Our target was a NUDIX hydrolase from Bacillota, or possibly one domain of it. Its site combined a glutamate-rich helical surface, neighbouring strands bearing both nonpolar and basic side chains, and the surrounding loops.

The target sequence was: MKKLEEKQLTSQEYYRNSFLKVTEDEVILPNDKQAKRVVVHHPGGVNLIALDEANRLMLVEQYRYPIEKATLETPAGKIEPGEETSVTAKRELEEETGYTCESLKMIGRFATSPGFCNEYIENFLVINPQKLDYEVAGDEDEFINLYHVTKEEALKFVEEGRICDFKTIYAIQYLILHHQW

The binder was a nanobody, which started as: QVQLVESGGGSVQAGGSLRLSCAASGNTSKLFYMGWFRQGPGKEREGVASIITIGGSTYYTDSVKGRFTISQDNAKNTIYLQMNSLKPEDTAMYFCAGRPRRLRGDYHDDTDYYWGRGTQVTVSS

Every structure and binding outcome here was computed, and none was measured in the laboratory. Residues are numbered sequentially along each chain, with no antibody numbering scheme.

At the start, the binder's CDR2 lay against target V87, R91, E94 and Y134. Its long CDR3 stretched from target E95 and F143, past R64 and K78, to S18 and F19. Each trial made substitutions in the best design so far, which I'll call the current lead.

## Trial 1: Positions 103 and 104

With L103->I and R104->G in CDR3, predicted binding surpassed that of the starting design. The leucine had rested against target E142 and F143, whereas isoleucine settled against V60 and Q62. The arginine had leaned on that same Q62, and the glycine instead made a backbone hydrogen bond to target E96. Removing a long side chain may have made room for its neighbour, though neither substitution was tested alone. Salt bridges to target E80 and K78 were lost elsewhere, yet this variant became the current lead.

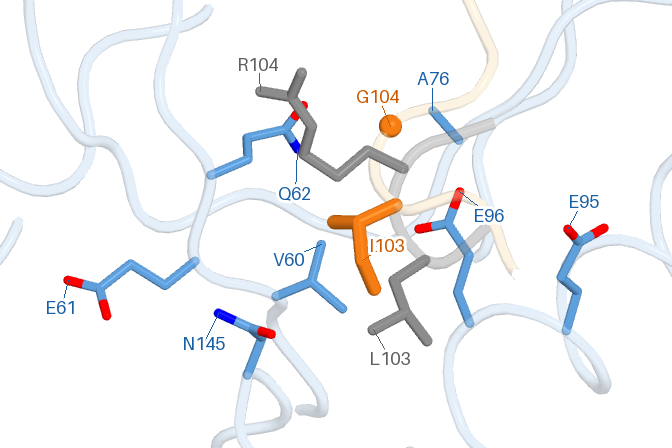
L103->I and R104->G near target V60, Q62 and E96, with old side chains in gray, new ones in orange and target residues in blue. These views use one predicted model apiece and draw its polar contacts as dashes; the discussion ignores those that don't recur across predictions.

## Trial 2: Positions 101 and 107

According to the prediction, the variant with K replacing R at one CDR3 position, R101->K, and Y107->G at another bound better than the current lead. Lysine kept arginine's contact with target F143 and its hydrogen bond to the E142 backbone, but gave up those to E95 and E96. Position 107 only grazed target F19 and R64, before and after. Nearby, the binder's G104 backbone gained a hydrogen bond to target R64, and binder D110 recovered its salt bridge with K78. Perhaps shedding the tyrosine let the loop settle. Both substitutions were carried forward.

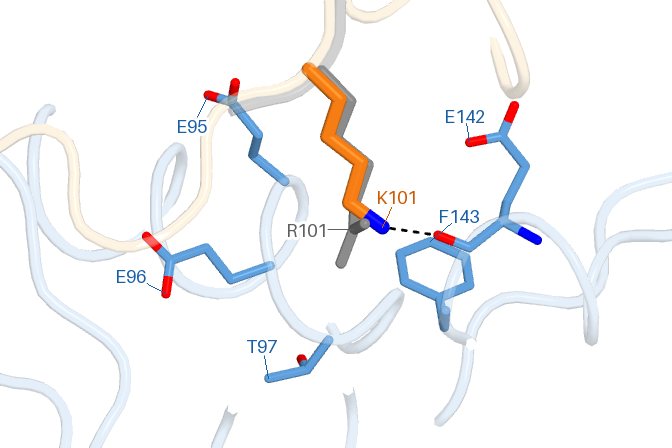
R101->K beside target E95, E96, E142 and F143.

## Trial 3: Positions 102 and 108

R102->E with H108->L, both in CDR3, probably made a far worse binder than the current lead. The variant could not be placed reliably on the target. Binder R102 had formed a salt bridge with target E80 and a backbone hydrogen bond to E95, so a glutamate there plausibly met repulsion. Binder H108 had held target K78 through its backbone, and its share of the loss was unclear.

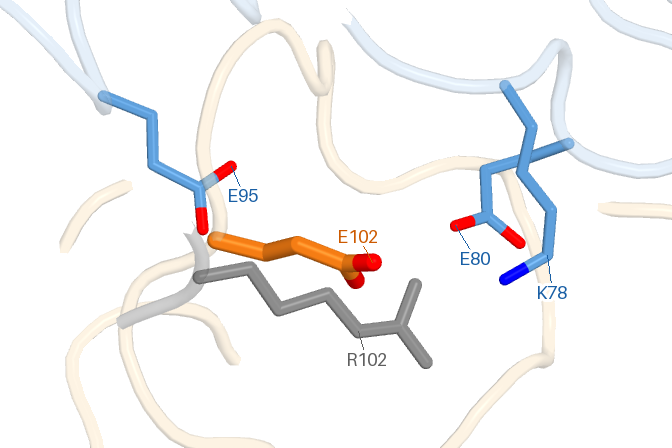
R102->E, laid onto the earlier design's pose, near target K78, E80 and E95.

## Trial 4: Positions 106 and 113

For D106->F and Y113->E in CDR3, the computed verdict was impaired binding. Phenylalanine kept the backbone hydrogen bond to target H42 and spread across G45, A76, G77, E119 and I121, but it sacrificed aspartate's salt bridge with target R64. Position 113 lost its faint contact with target E80. The added packing apparently did not repay those losses.

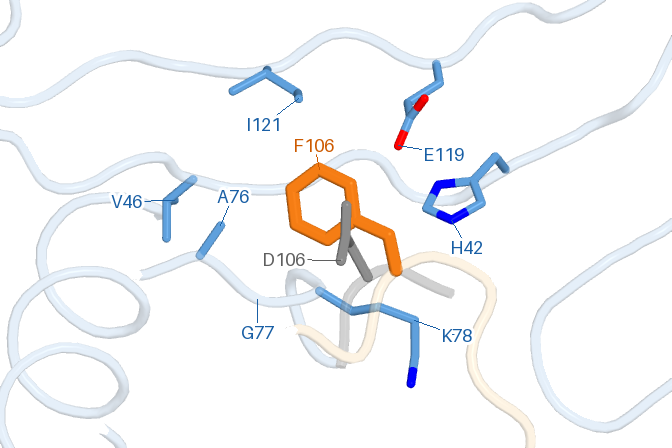
D106->F among target H42, A76, G77, E119 and I121.

## Trial 5: Positions 101 and 105

With K101->R and G105->S in CDR3, predicted binding resembled that of the current lead. Arginine restored hydrogen bonds to the backbone of target E95 and E96. Serine kept glycine's backbone bond to target K78 and added side-chain bonds to E92 and the K78 backbone. Extra hydrogen bonds need not help, since polar groups give up water to form them. Neither substitution was kept.

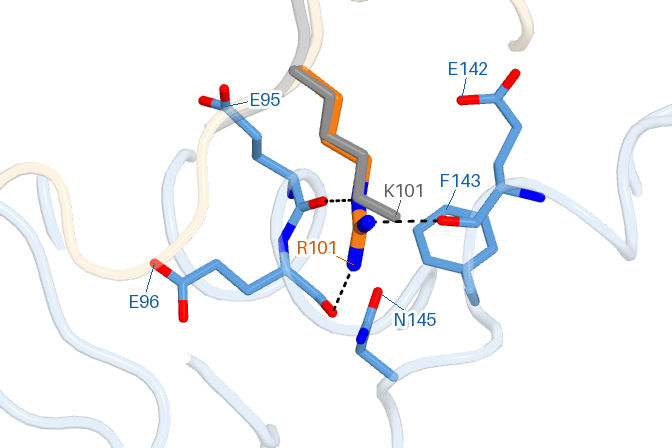
K101->R near target E95, E96, E142 and F143.

## Trial 6: Positions 101 and 103

The CDR3 variant with K101->R and I103->W was predicted to bind worse than the current lead. Tryptophan still met target V60, but traded isoleucine's contacts with Q62 and E96 for F143. The binder's G104 and G105 lost their backbone bonds to target R64 and K78, while R101 stayed on target E95. Because arginine had been tolerated in the previous trial, the likelier cause was the bulky ring shifting the loop.

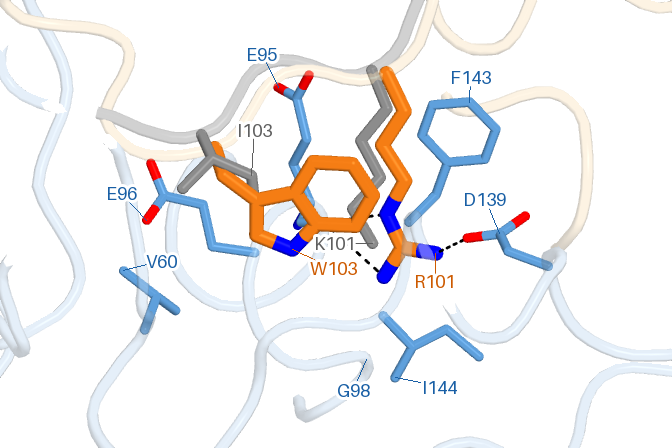
I103->W and K101->R near target V60, E95, E96 and F143.

## Trial 7: Positions 105 and 113

G105->V with Y113->H, in CDR3, was expected to give a much weaker binder. Valine pressed against target G45, A76 and G77, and glycine's backbone bond to K78 disappeared. Histidine gained a hydrogen bond to target E80, but binder I52 and I54 lost contact with target E95 and V136, respectively. A branched side chain may have been too much where serine had fitted.

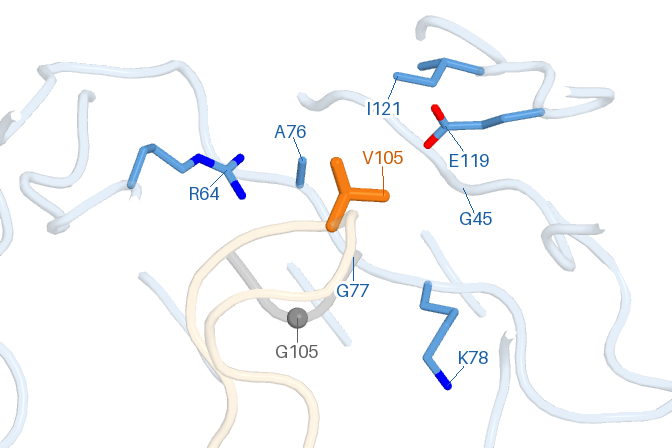
G105->V beside target G45, A76, G77 and K78.

## Trial 8: Positions 57 and 107

For S57->R in CDR2 and G107->M in CDR3, the predicted verdict was severely impaired binding. No trustworthy arrangement of the complex emerged. The small serine had hydrogen-bonded to target E94, and arginine may not have fitted there despite its complementary charge. Methionine also put bulk back where glycine had only brushed target F19 and R64. Either could have been responsible.

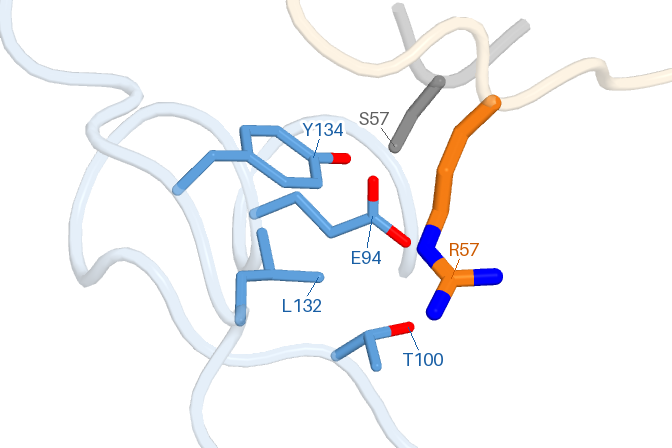
S57->R near target E94, L132 and Y134.

## Trial 9: Positions 59 and 105

With Y59->T in CDR2 and G105->N in CDR3, modelled binding trailed far behind that of the current lead. The variant's placement was uncertain, leaving only the old contacts as a guide. Tyrosine had covered target V87, K90 and R91 while hydrogen-bonding to E94, a span that threonine could hardly match. Asparagine may also have crowded the turn beside target K78.

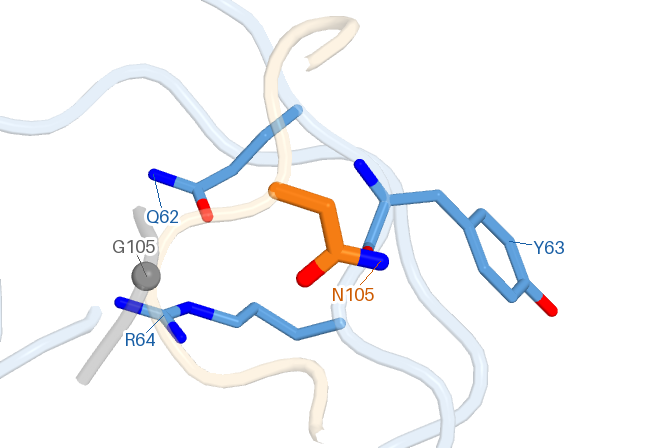
G105->N, laid onto the earlier design's pose, near target Q62, Y63 and R64.

## Trial 10: Positions 54 and 113

According to the prediction, I54->G in CDR2 with Y113->F in CDR3 bound far worse than the current lead. Isoleucine had nestled against target Y134, V136 and E142, whereas glycine merely skimmed D133 and Y134. Phenylalanine made no lasting contact, but the tyrosine had scarcely reached target E80 anyway. That pointed to lost nonpolar packing at position 54 as the likelier cause.

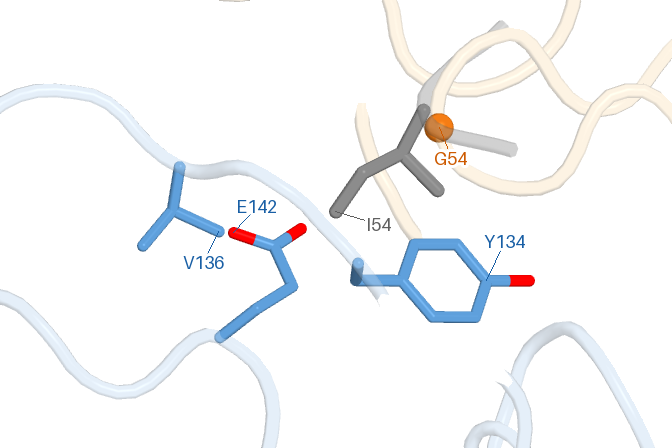
I54->G facing target Y134, V136 and E142.

## Trial 11: Positions 103 and 104

I103->R with G104->R, in CDR3, probably made a far poorer binder. Position 103 lost its hold on target V60, Q62 and E96. Position 104 exchanged backbone bonds to target R64 and E96 for glancing contacts. Although the site was rich in glutamates, this stretch seemed to need a compact shape more than positive charge.

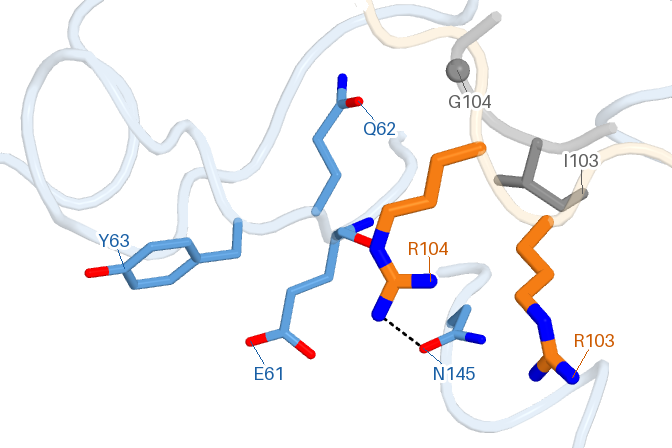
I103->R and G104->R, with the old binder laid onto the new pose, near target E61, Q62, Y63 and N145.

## Trial 12: Positions 32 and 55

For F32->L in CDR1 and G55->D in CDR2, the computed verdict was greatly impaired binding. The prediction gave no dependable binding position. Phenylalanine had lain across target E95 and E142, and leucine offered less surface to cover them. Aspartate replaced a glycine at the edge of target Y134, adding negative charge against a generally acidic site. Both explanations remained conjecture.

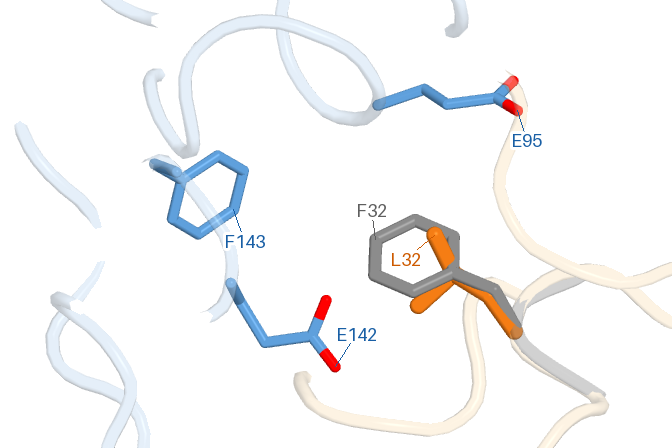
F32->L, laid onto the earlier design's pose, near target E95, E142 and F143.

## Trial 13: Positions 99 and 108

With R99->F and H108->W in CDR3, predicted binding fell far short of the current lead's. The geometry of the new complex was unreliable. Phenylalanine could not supply arginine's salt bridge with target E95, although it removed a positive charge near target R91. The larger tryptophan might also have disturbed the backbone bond that histidine had made to target K78.

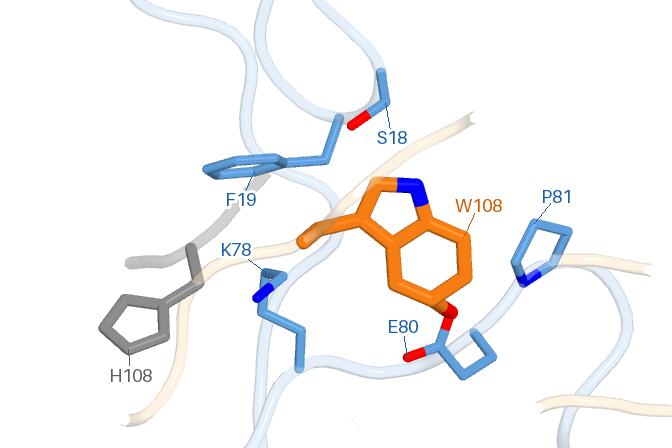
H108->W near target S18, F19, K78 and E80.

## Trial 14: Positions 32 and 106

The variant with F32->Y in CDR1 and D106->A in CDR3 was predicted to bind much worse than the current lead. Tyrosine stayed on target E95 but lost E142. Alanine hardly reached target R64, giving up aspartate's salt bridge there, its backbone bond to H42 and its contact with G77. Phenylalanine at 106 had preserved the H42 and G77 contacts, which may explain that trial's milder decline.

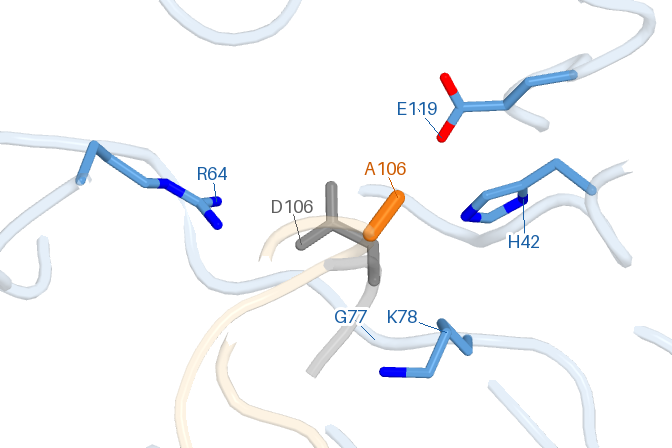
D106->A among target H42, R64, G77 and E119.

## Trial 15: Positions 109 and 110

D109->G with D110->E, in CDR3, was expected to weaken binding greatly. Glycine kept only a trace of the contact with target F19. Glutamate hydrogen-bonded to target N17 and S18 but lacked aspartate's salt bridge with K78. The charge at 110 was unchanged, so the extra length, or a looser neighbouring backbone, may have redirected it.

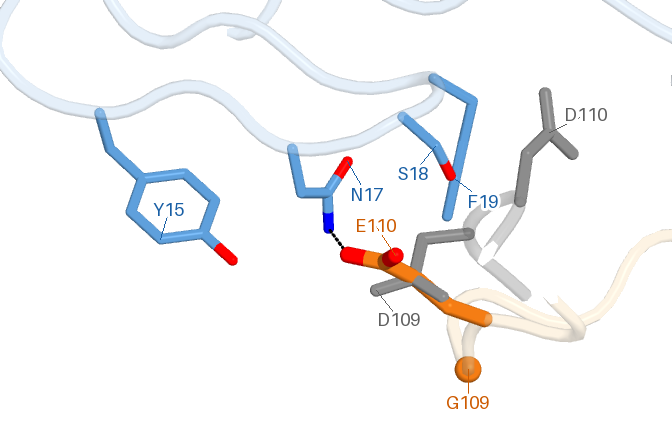
D109->G and D110->E, with the old binder laid onto the new pose, near target N17, S18 and F19.

## Trial 16: Positions 55 and 113

For G55->V in CDR2 and Y113->Q in CDR3, the modelled verdict was a sharply impaired binder. Valine gained packing against target L132 and Y134, while glutamine found no stable partner. However, binder I54 lost target V136, binder Y59 lost K90, and framework G47 lost its backbone bond to target P81. The added bulk may have nudged the nanobody out of position.

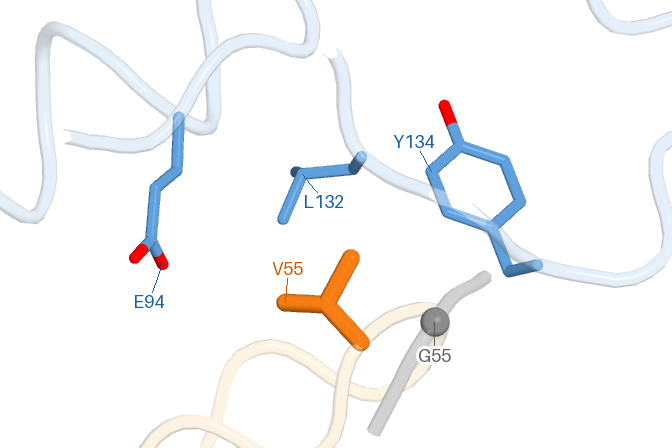
G55->V beside target E94, L132 and Y134.

## Trial 17: Positions 54 and 103

With I54->V in CDR2 and I103->L in CDR3, predicted binding lagged far behind that of the current lead. Valine kept target Y134 but lost V136 and E142. Leucine kept target E96 but lost V60 and Q62, and binder G104 lost its backbone bond to target R64. These were conservative substitutions, suggesting that exact length or branching mattered at one position or both.

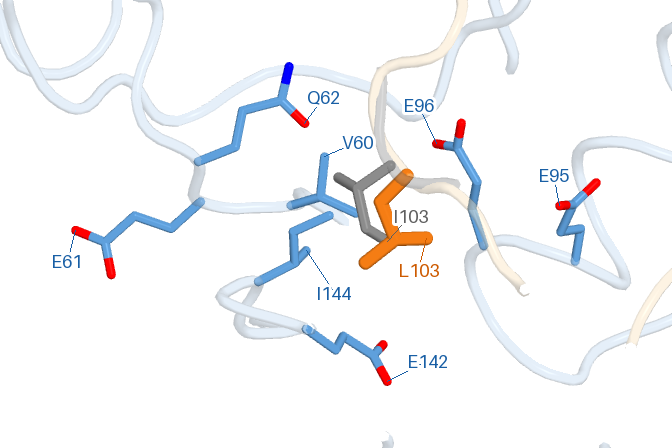
I103->L near target V60, Q62 and E96.

## The design and its lessons

The best design came from trial 2 and carried R101->K, L103->I, R104->G and Y107->G. It was predicted to bind far better than the start, with a confidently modelled interface.

Its sequence was: QVQLVESGGGSVQAGGSLRLSCAASGNTSKLFYMGWFRQGPGKEREGVASIITIGGSTYYTDSVKGRFTISQDNAKNTIYLQMNSLKPEDTAMYFCAGRPKRIGGDGHDDTDYYWGRGTQVTVSS

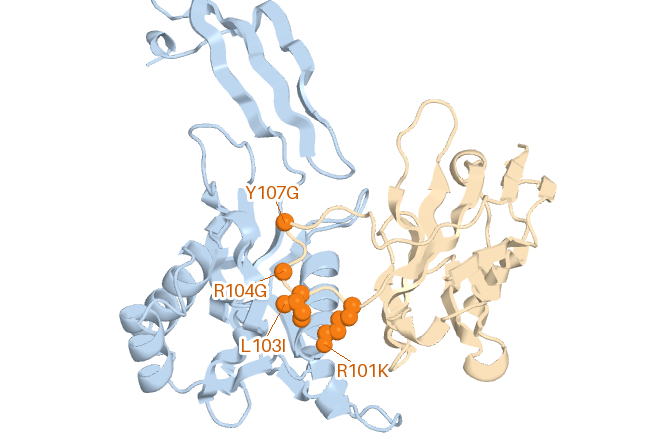
The whole final complex, with the target in pale blue, the binder in pale orange and side chains that differ from the start as orange spheres.

So what did this target want? Substitutions always came in pairs, so preferences at single positions are inferences. In CDR3, the predictions favored isoleucine at 103 against target V60 and Q62, followed by a compact turn whose backbone could reach R64, E96 and K78. That meant glycine at 104, glycine or serine at 105, and glycine again at 107. They also favored well-placed charges: arginines at 99 and 102 for target E95 and E80, aspartates at 106 and 110 for target R64 and K78, and lysine or arginine at 101.

Outside CDR3, they favored phenylalanine at 32, isoleucine at 54 against target Y134 and V136, glycine at 55, and serine at 57 with tyrosine at 59 to hydrogen-bond to target E94. They argued against trimming the packing side chains, removing or reversing the paired charges, and putting bulky residues at the small positions, even when the bulk brought new contacts.